User: The target is the DUF3168 domain-containing protein from Pannonibacter phragmitetus.

Target sequence: MAYRGRGEELPGAGGGGPGRAAALDPVPVRGGRGMTGEMALRDALIARLSTDADLTLILGAGHVHDGAPRSAAHPYLTLESITSRPLAGEPDEGMEHQVVLALYSRADSRDEAVKGVMAAAAALYGSSLSLNGWHLADLRAVETSSERLRDGRSWRAALRLRAVAGPED

Starting nanobody, numbered sequentially along the chain: QVQLVESGGGLVRTGGSLRLSCAASGSTFRILATKWYRQAPGLQREWIATIYSEGGPSYASSVEGRFTGSRENEETVYLYLNNLEPEDTAVYYCEVQFWGSSGPYWGQGTQVTVSS

The two are predicted to dock like this:
Amino acid sequence: MAYRGRGEELPGAGGGGPGRAAALDPVPVRGGRGMTGEMALRDALIARLSTDADLTLILGAGHVHDGAPRSAAHPYLTLESITSRPLAGEPDEGMEHQVVLALYSRADSRDEAVKGVMAAAAALYGSSLSLNGWHLADLRAVETSSERLRDGRSWRAALRLRAVAGPED
Amino acid sequence: QVQLVESGGGLVRTGGSLRLSCAASGSTFRILATKWYRQAPGLQREWIATIYSEGGPSYASSVEGRFTGSRENEETVYLYLNNLEPEDTAVYYCEVQFWGSSGPYWGQGTQVTVSS
Repeated sequence: MAYRGRGEELPGAGGGGPGRAAALDPVPVRGGRGMTGEMALRDALIARLSTDADLTLILGAGHVHDGAPRSAAHPYLTLESITSRPLAGEPDEGMEHQVVLALYSRADSRDEAVKGVMAAAAALYGSSLSLNGWHLADLRAVETSSERLRDGRSWRAALRLRAVAGPED
Repeated sequence: QVQLVESGGGLVRTGGSLRLSCAASGSTFRILATKWYRQAPGLQREWIATIYSEGGPSYASSVEGRFTGSRENEETVYLYLNNLEPEDTAVYYCEVQFWGSSGPYWGQGTQVTVSS
């Protein structure tokens, strides 16, 4: 759907962890209890995907990560990126998040990776995710892609999601 | 605008087979998945199968090996129910999920009754 914003500048980068910004960056918008929309969305996505029965059959238990450890067992799904910006120039009212989930597989073909991201999309479809301090207004699976990695033996499938959330109050 | 038509239910004897269908039309979005559920009287709705547009189907353990899902085309999915038993008696529902939409889209259900 078309973006309805006025094209106004976005607030500063979303917060997480230390590395507090240069003096020019504004503090990110936070929901209740100080959690940013990005962090609330990350937590909700990981929780929902970690408990989905079909996805768990594909991945194995404990194979959904915010960032994969170096020794992650294949196949696994990781939240690779979240890009966030104010919705339509109204930062007090909501945020748009673009999320990339990626599944890494060492099967003989792309099939495991593709089925895994399809299962992730289906697990999230129409879900009423609980975002601590935020109201999730919309969550949609937008596209997938798959590719063989340079090692010639691994496959990566990606799922792009679009979310719209606003602070609860 | 999206219309879902479920069909293929009926009365069958133990050991029999049925083919259910779920046809979705009227959407400008591509199908992501068709999911099958069933609900027996007095019980909660139970997921039984997912037929993805890519990547092959998934099944609940209660039906794996007996039920087979397949996609006929962009709009129509079949669920083949084989070796039916009385405990398979239920109303069977499909849910269709679309790319770029938040749905959900459900059919009205089709009754399957398995007699001894």

All structures and binding effects here are computed predictions, with no experimental test behind them.

What does W99L do in the nanobody's CDR3?

Model: W99L is predicted to weaken binding. Trp99 rests against the target's Met118 and Ala141, whereas leucine keeps Ala141, meets Val142 and Glu143, and no longer reaches Met118. The nanobody shifts, and its Phe98 loses a backbone hydrogen bond to target Tyr125. The large indole probably bridges helix and strand in a way leucine cannot.

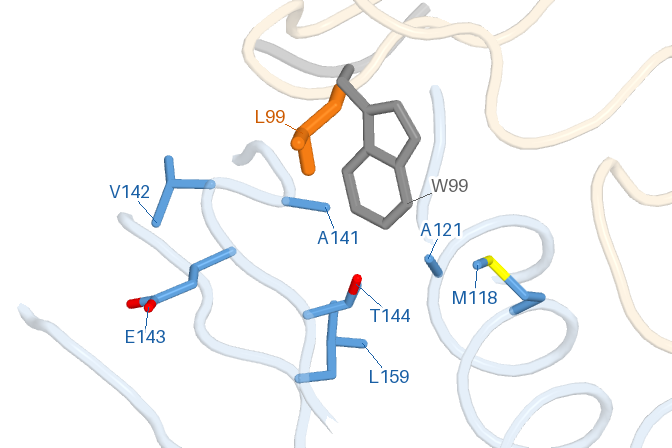
W99L near target Met118 and Ala141, with the old side chain gray, the new one orange and target residues blue. Dashes in these pictures mark polar contacts in a single prediction; the description keeps to bonds found in a majority of the models.

User: What about L32P in CDR1?

Model: This substitution is also predicted to weaken binding. Leu32 covers the target's Met118, Ala121 and Ala122, but proline reaches only the alanines. The pose moves, and the nanobody's Tyr52 and Ser58 lose their hydrogen bonds to target Asp54. Proline's shorter reach or constrained backbone may be responsible.

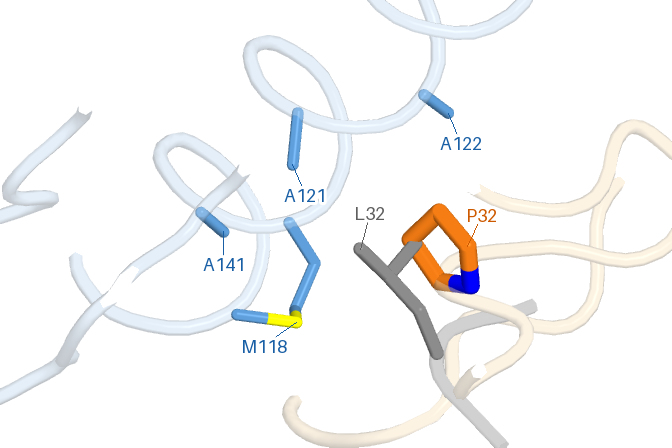
L32P beside target Met118, Ala121 and Ala122.

User: And Q97M+F98Y in CDR3?

Model: The pair is predicted to strengthen binding, so this variant becomes the parent. Methionine lies against the target's Ala122 and Tyr125 as glutamine does, and Tyr98 keeps the backbone hydrogen bond to Tyr125. The nanobody's Lys35 now touches target Ala122 and bonds to its backbone, though it also nears the like-charged Arg48. Methionine plausibly suits this nonpolar patch, but neither substitution can be credited alone.

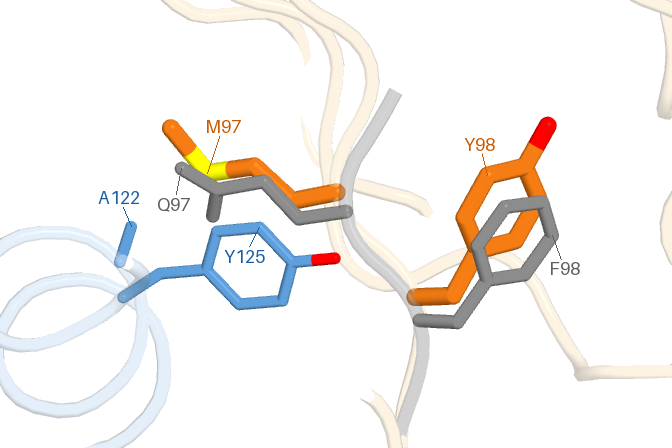
Q97M+F98Y with target Ala122 and Tyr125.

User: What happens with K35M in CDR1?

Model: K35M is predicted to weaken binding sharply. Methionine removes the positive charge near target Arg48, but also the amino group that bonds to the backbone of Ala122. The variant has no reliable modeled pose, so its contacts cannot be described.

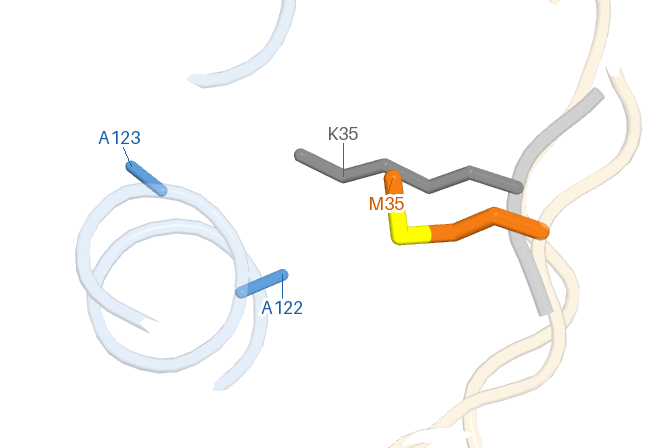
K35M near target Ala122 and Ala123.

User: How does Y52H in CDR2 fare?

Model: Weaker binding is predicted. Histidine preserves tyrosine's hydrogen bond to target Asp54 and its packing against Lys115 and Ala119, but loses Met118. In CDR3, Trp99 also lets go of target Leu159, and Gly100 of the Ala141 backbone. Tyrosine's larger ring seems to matter beyond the hydrogen bond.

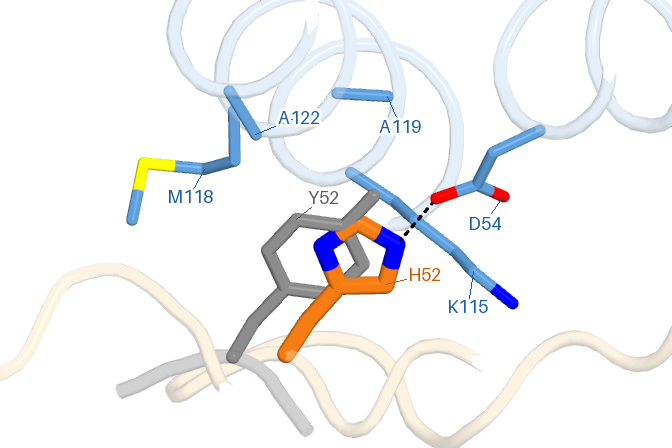
Y52H among target Asp54, Lys115, Met118 and Ala119.

User: Does V96L in CDR3 change anything?

Model: V96L is predicted to leave binding essentially unchanged, and the parent stays. Valine and leucine both only graze target Tyr125, so the extra bulk probably has little to act on. The nanobody's Gly56 loses a backbone hydrogen bond to target Lys115 without evident cost.

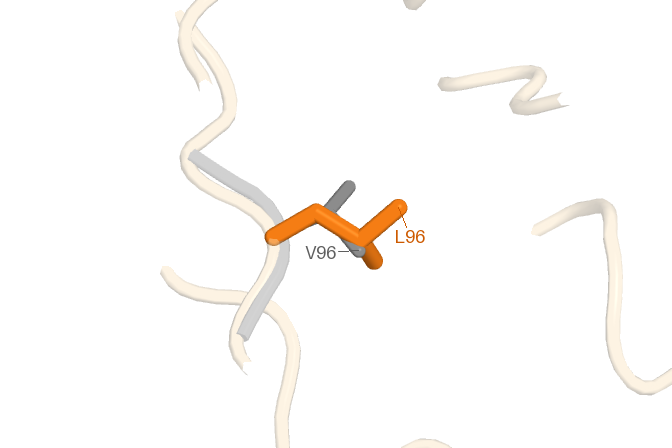
V96L, with no target residue close enough to be drawn.

User: What about S58H+Y59D in CDR2?

Model: Together they are predicted to weaken binding substantially. Ser58 hydrogen-bonds to the target's Asp54 and Lys115, while histidine merely leans on Lys115. Tyr59 brushes target Leu57, aspartate makes no lasting contact, and the pose shifts. Losing serine's bonds is a likely cause, although the two effects cannot be separated.

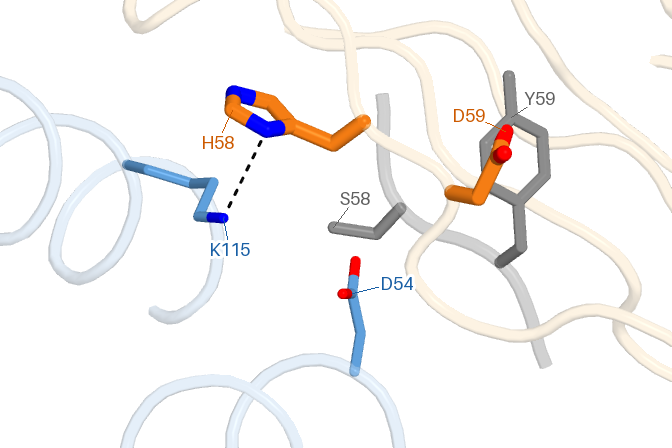
S58H+Y59D near target Asp54 and Lys115.

User: And M97F+S101A in CDR3?

Model: This variant is predicted to weaken binding. Phenylalanine contacts the target's Ala122 and Tyr125 just as methionine does. Ser101 skims target Tyr125 and Arg140, whereas alanine settles against Tyr125. These contacts do not explain the decline or show which substitution causes it.

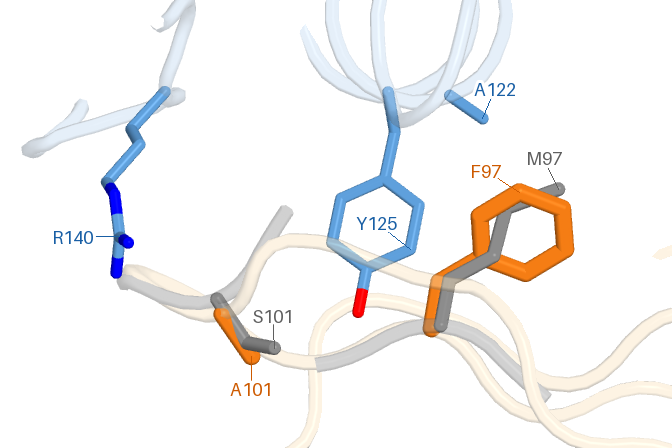
M97F+S101A with target Ala122, Tyr125 and Arg140.

User: What does W99L do in the current parent?

Model: Again it is predicted to weaken binding. Here Trp99 spans the target's Met118, Ala141, Thr144 and Leu159, while leucine reaches only Ala141 and Val142. The nanobody shifts, and its framework Trp47 leaves target Ala53 and Leu57. The same result in both backgrounds suggests that this site needs a broad side chain.

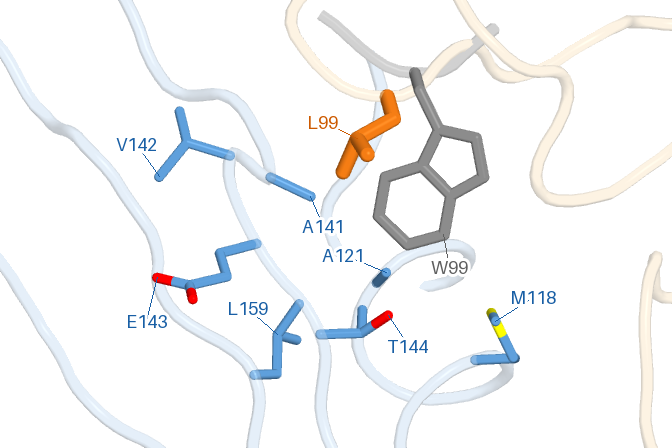
W99L among target Met118, Ala141, Val142, Thr144 and Leu159.

User: How about K35L?

Model: K35L is predicted to weaken binding severely, and no dependable pose emerges. Like methionine, leucine cannot replace lysine's hydrogen bond to the backbone of target Ala122. Both results suggest that the charged, polar tip is worth more than any repulsion from target Arg48 costs.

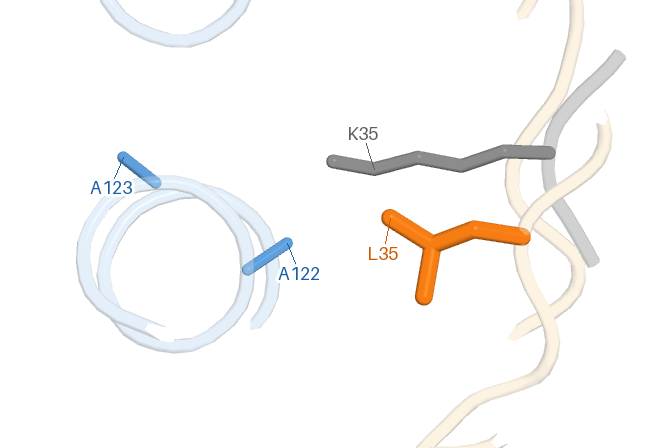
K35L near target Ala122 and Ala123.

User: What comes of M97N+Y98F?

Model: The combination is predicted to weaken binding. Methionine's packing on target Ala122 and Tyr125 gives way to asparagine's faint contact with Ala122 and Gly126. The nanobody's residues 98 and 103 both lose their backbone hydrogen bonds to Tyr125. Phe98 makes that bond in the starting design, so the short, polar Asn97 is the likelier cause, though it is not tested alone.

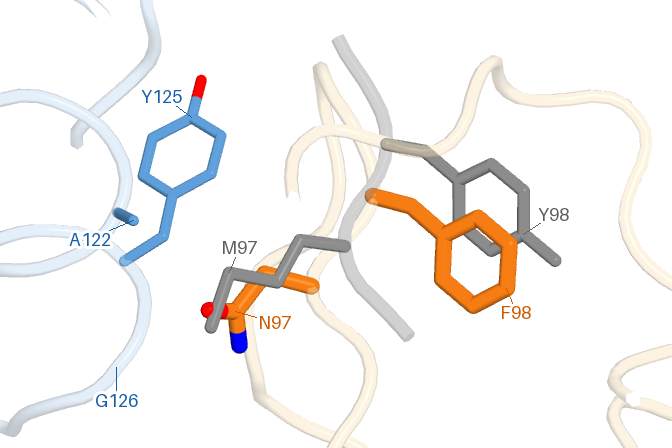
M97N+Y98F with target Ala122, Tyr125 and Gly126.

User: And G100W in CDR3?

Model: G100W is predicted to weaken binding. Gly100 hydrogen-bonds through its backbone to target Arg140 and to the backbone of Ala141. Tryptophan keeps the Arg140 bond and packs against Ala141 and Val142, but the backbone pairing disappears. Glycine probably lets the loop approach the strand in a way that a bulky residue hinders.

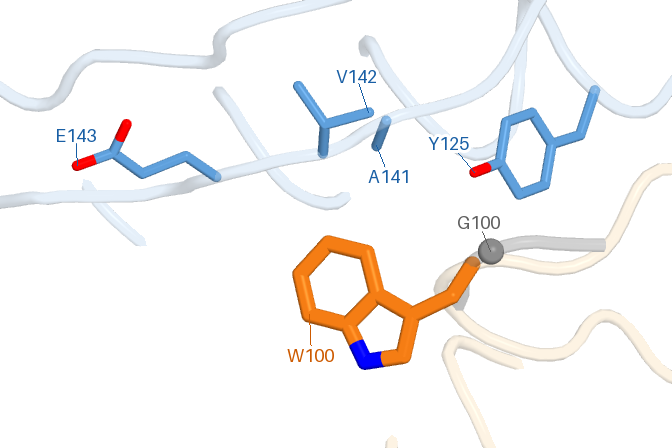
G100W beside target Ala141 and Val142.

User: What does S101D do?

Model: S101D is predicted to strengthen binding, and it joins the parent. Aspartate, like serine, only lightly touches the target's Tyr125 and Arg140. However, the pose shifts, and the nanobody's Ser102 gains a backbone-to-backbone hydrogen bond with target Gly126. The benefit may come from reseating the loop; attraction to Arg140 is conceivable, but no salt bridge appears.

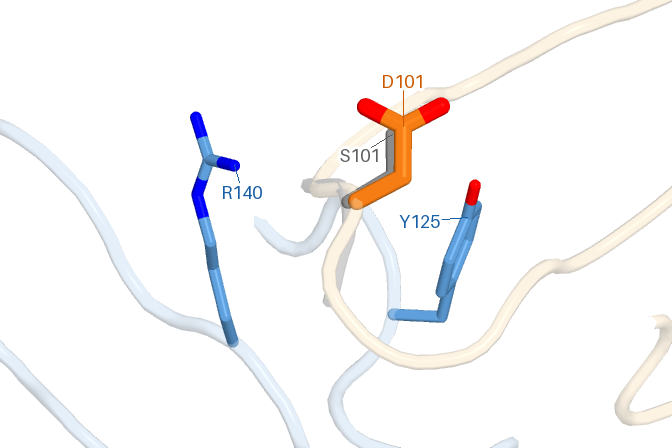
S101D near target Tyr125 and Arg140, with the old binder laid onto the new pose.

User: What about G55A in CDR2?

Model: Stronger binding is predicted, and this variant becomes the parent. Gly55 has no persistent target contact, while alanine's methyl group rests on target Lys115. The nanobody's Lys35 also gains a salt bridge with target Asp52, although Trp99 loses touch with Leu159. The methyl may fill a small gap or steady the loop.

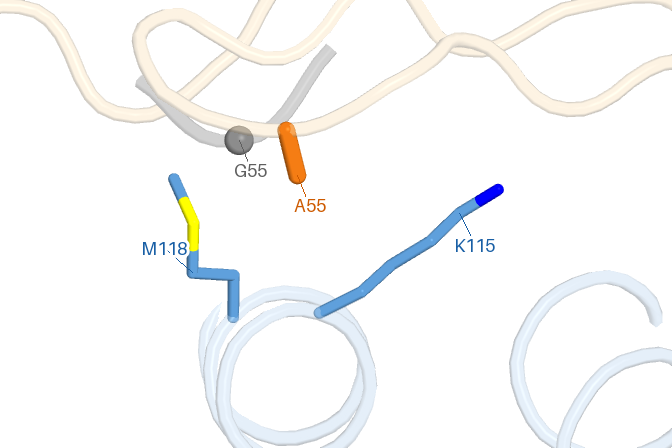
G55A beside target Lys115 and Met118.

User: And A55E at the same position?

Model: A55E is predicted to leave binding about the same, so alanine stays. Glutamate extends the contact from target Lys115 to Asp111, Val114 and Met118, but brings its negative charge close to Asp111. The nanobody's Glu54 also loses contact with Met118. These gains and costs may cancel.

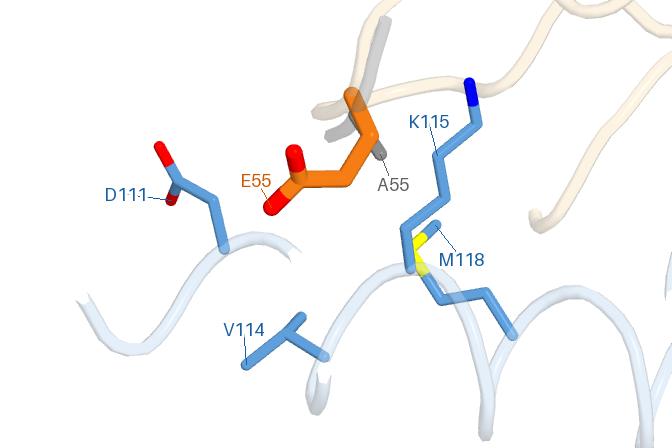
A55E among target Asp111, Val114, Lys115 and Met118.

User: Which design is best overall?

Model: The best carries Q97M+F98Y+S101D+G55A. It is predicted to bind much more strongly than the starting nanobody, with a confidently modeled interface.

Final sequence: QVQLVESGGGLVRTGGSLRLSCAASGSTFRILATKWYRQAPGLQREWIATIYSEAGPSYASSVEGRFTGSRENEETVYLYLNNLEPEDTAVYYCEVMYWGDSGPYWGQGTQVTVSS

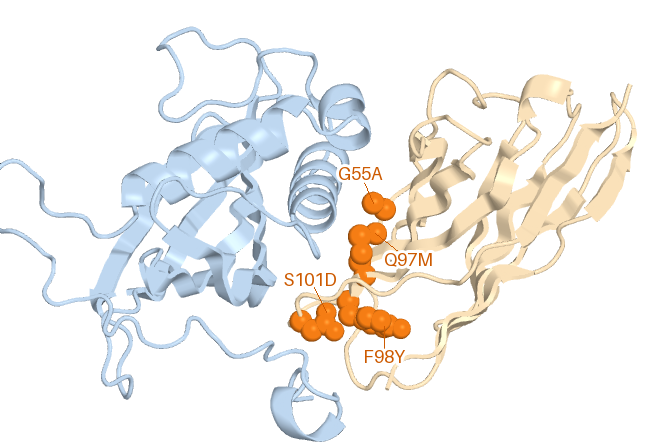
The final complex, with the target pale blue, the binder pale orange and side chains that differ from the start as orange spheres.

User: What does this target want from a binder?

Model: The predictions favor nonpolar coverage of the target helix around Met118, Ala121 and Ala122. On the nanobody, that means leucine at 32, tyrosine at 52 and a broad tryptophan at 99 that also reaches the target strand at Ala141. Methionine at 97, adopted together with Tyr98, covers target Ala122 and Tyr125.

Polar contacts surround this patch. The nanobody's Lys35 pairs with target Asp52, its Thr50, Tyr52 and Ser58 hydrogen-bond to target Asp54, and its small Ala55 rests on target Lys115. CDR3 binds largely through its backbone to target Tyr125, Gly126, Arg140 and Ala141, with glycine favored at 100 and aspartate at 101, which in the final model hydrogen-bonds to Tyr125.

Above all, the predictions argue against nonpolar replacements for Lys35 and against S58H+Y59D. They also disfavor smaller side chains at 52 and 99, proline at 32, tryptophan at 100, and the pairs M97F+S101A and M97N+Y98F. Added bulk at 96, or glutamate in place of Ala55, brings no predicted gain.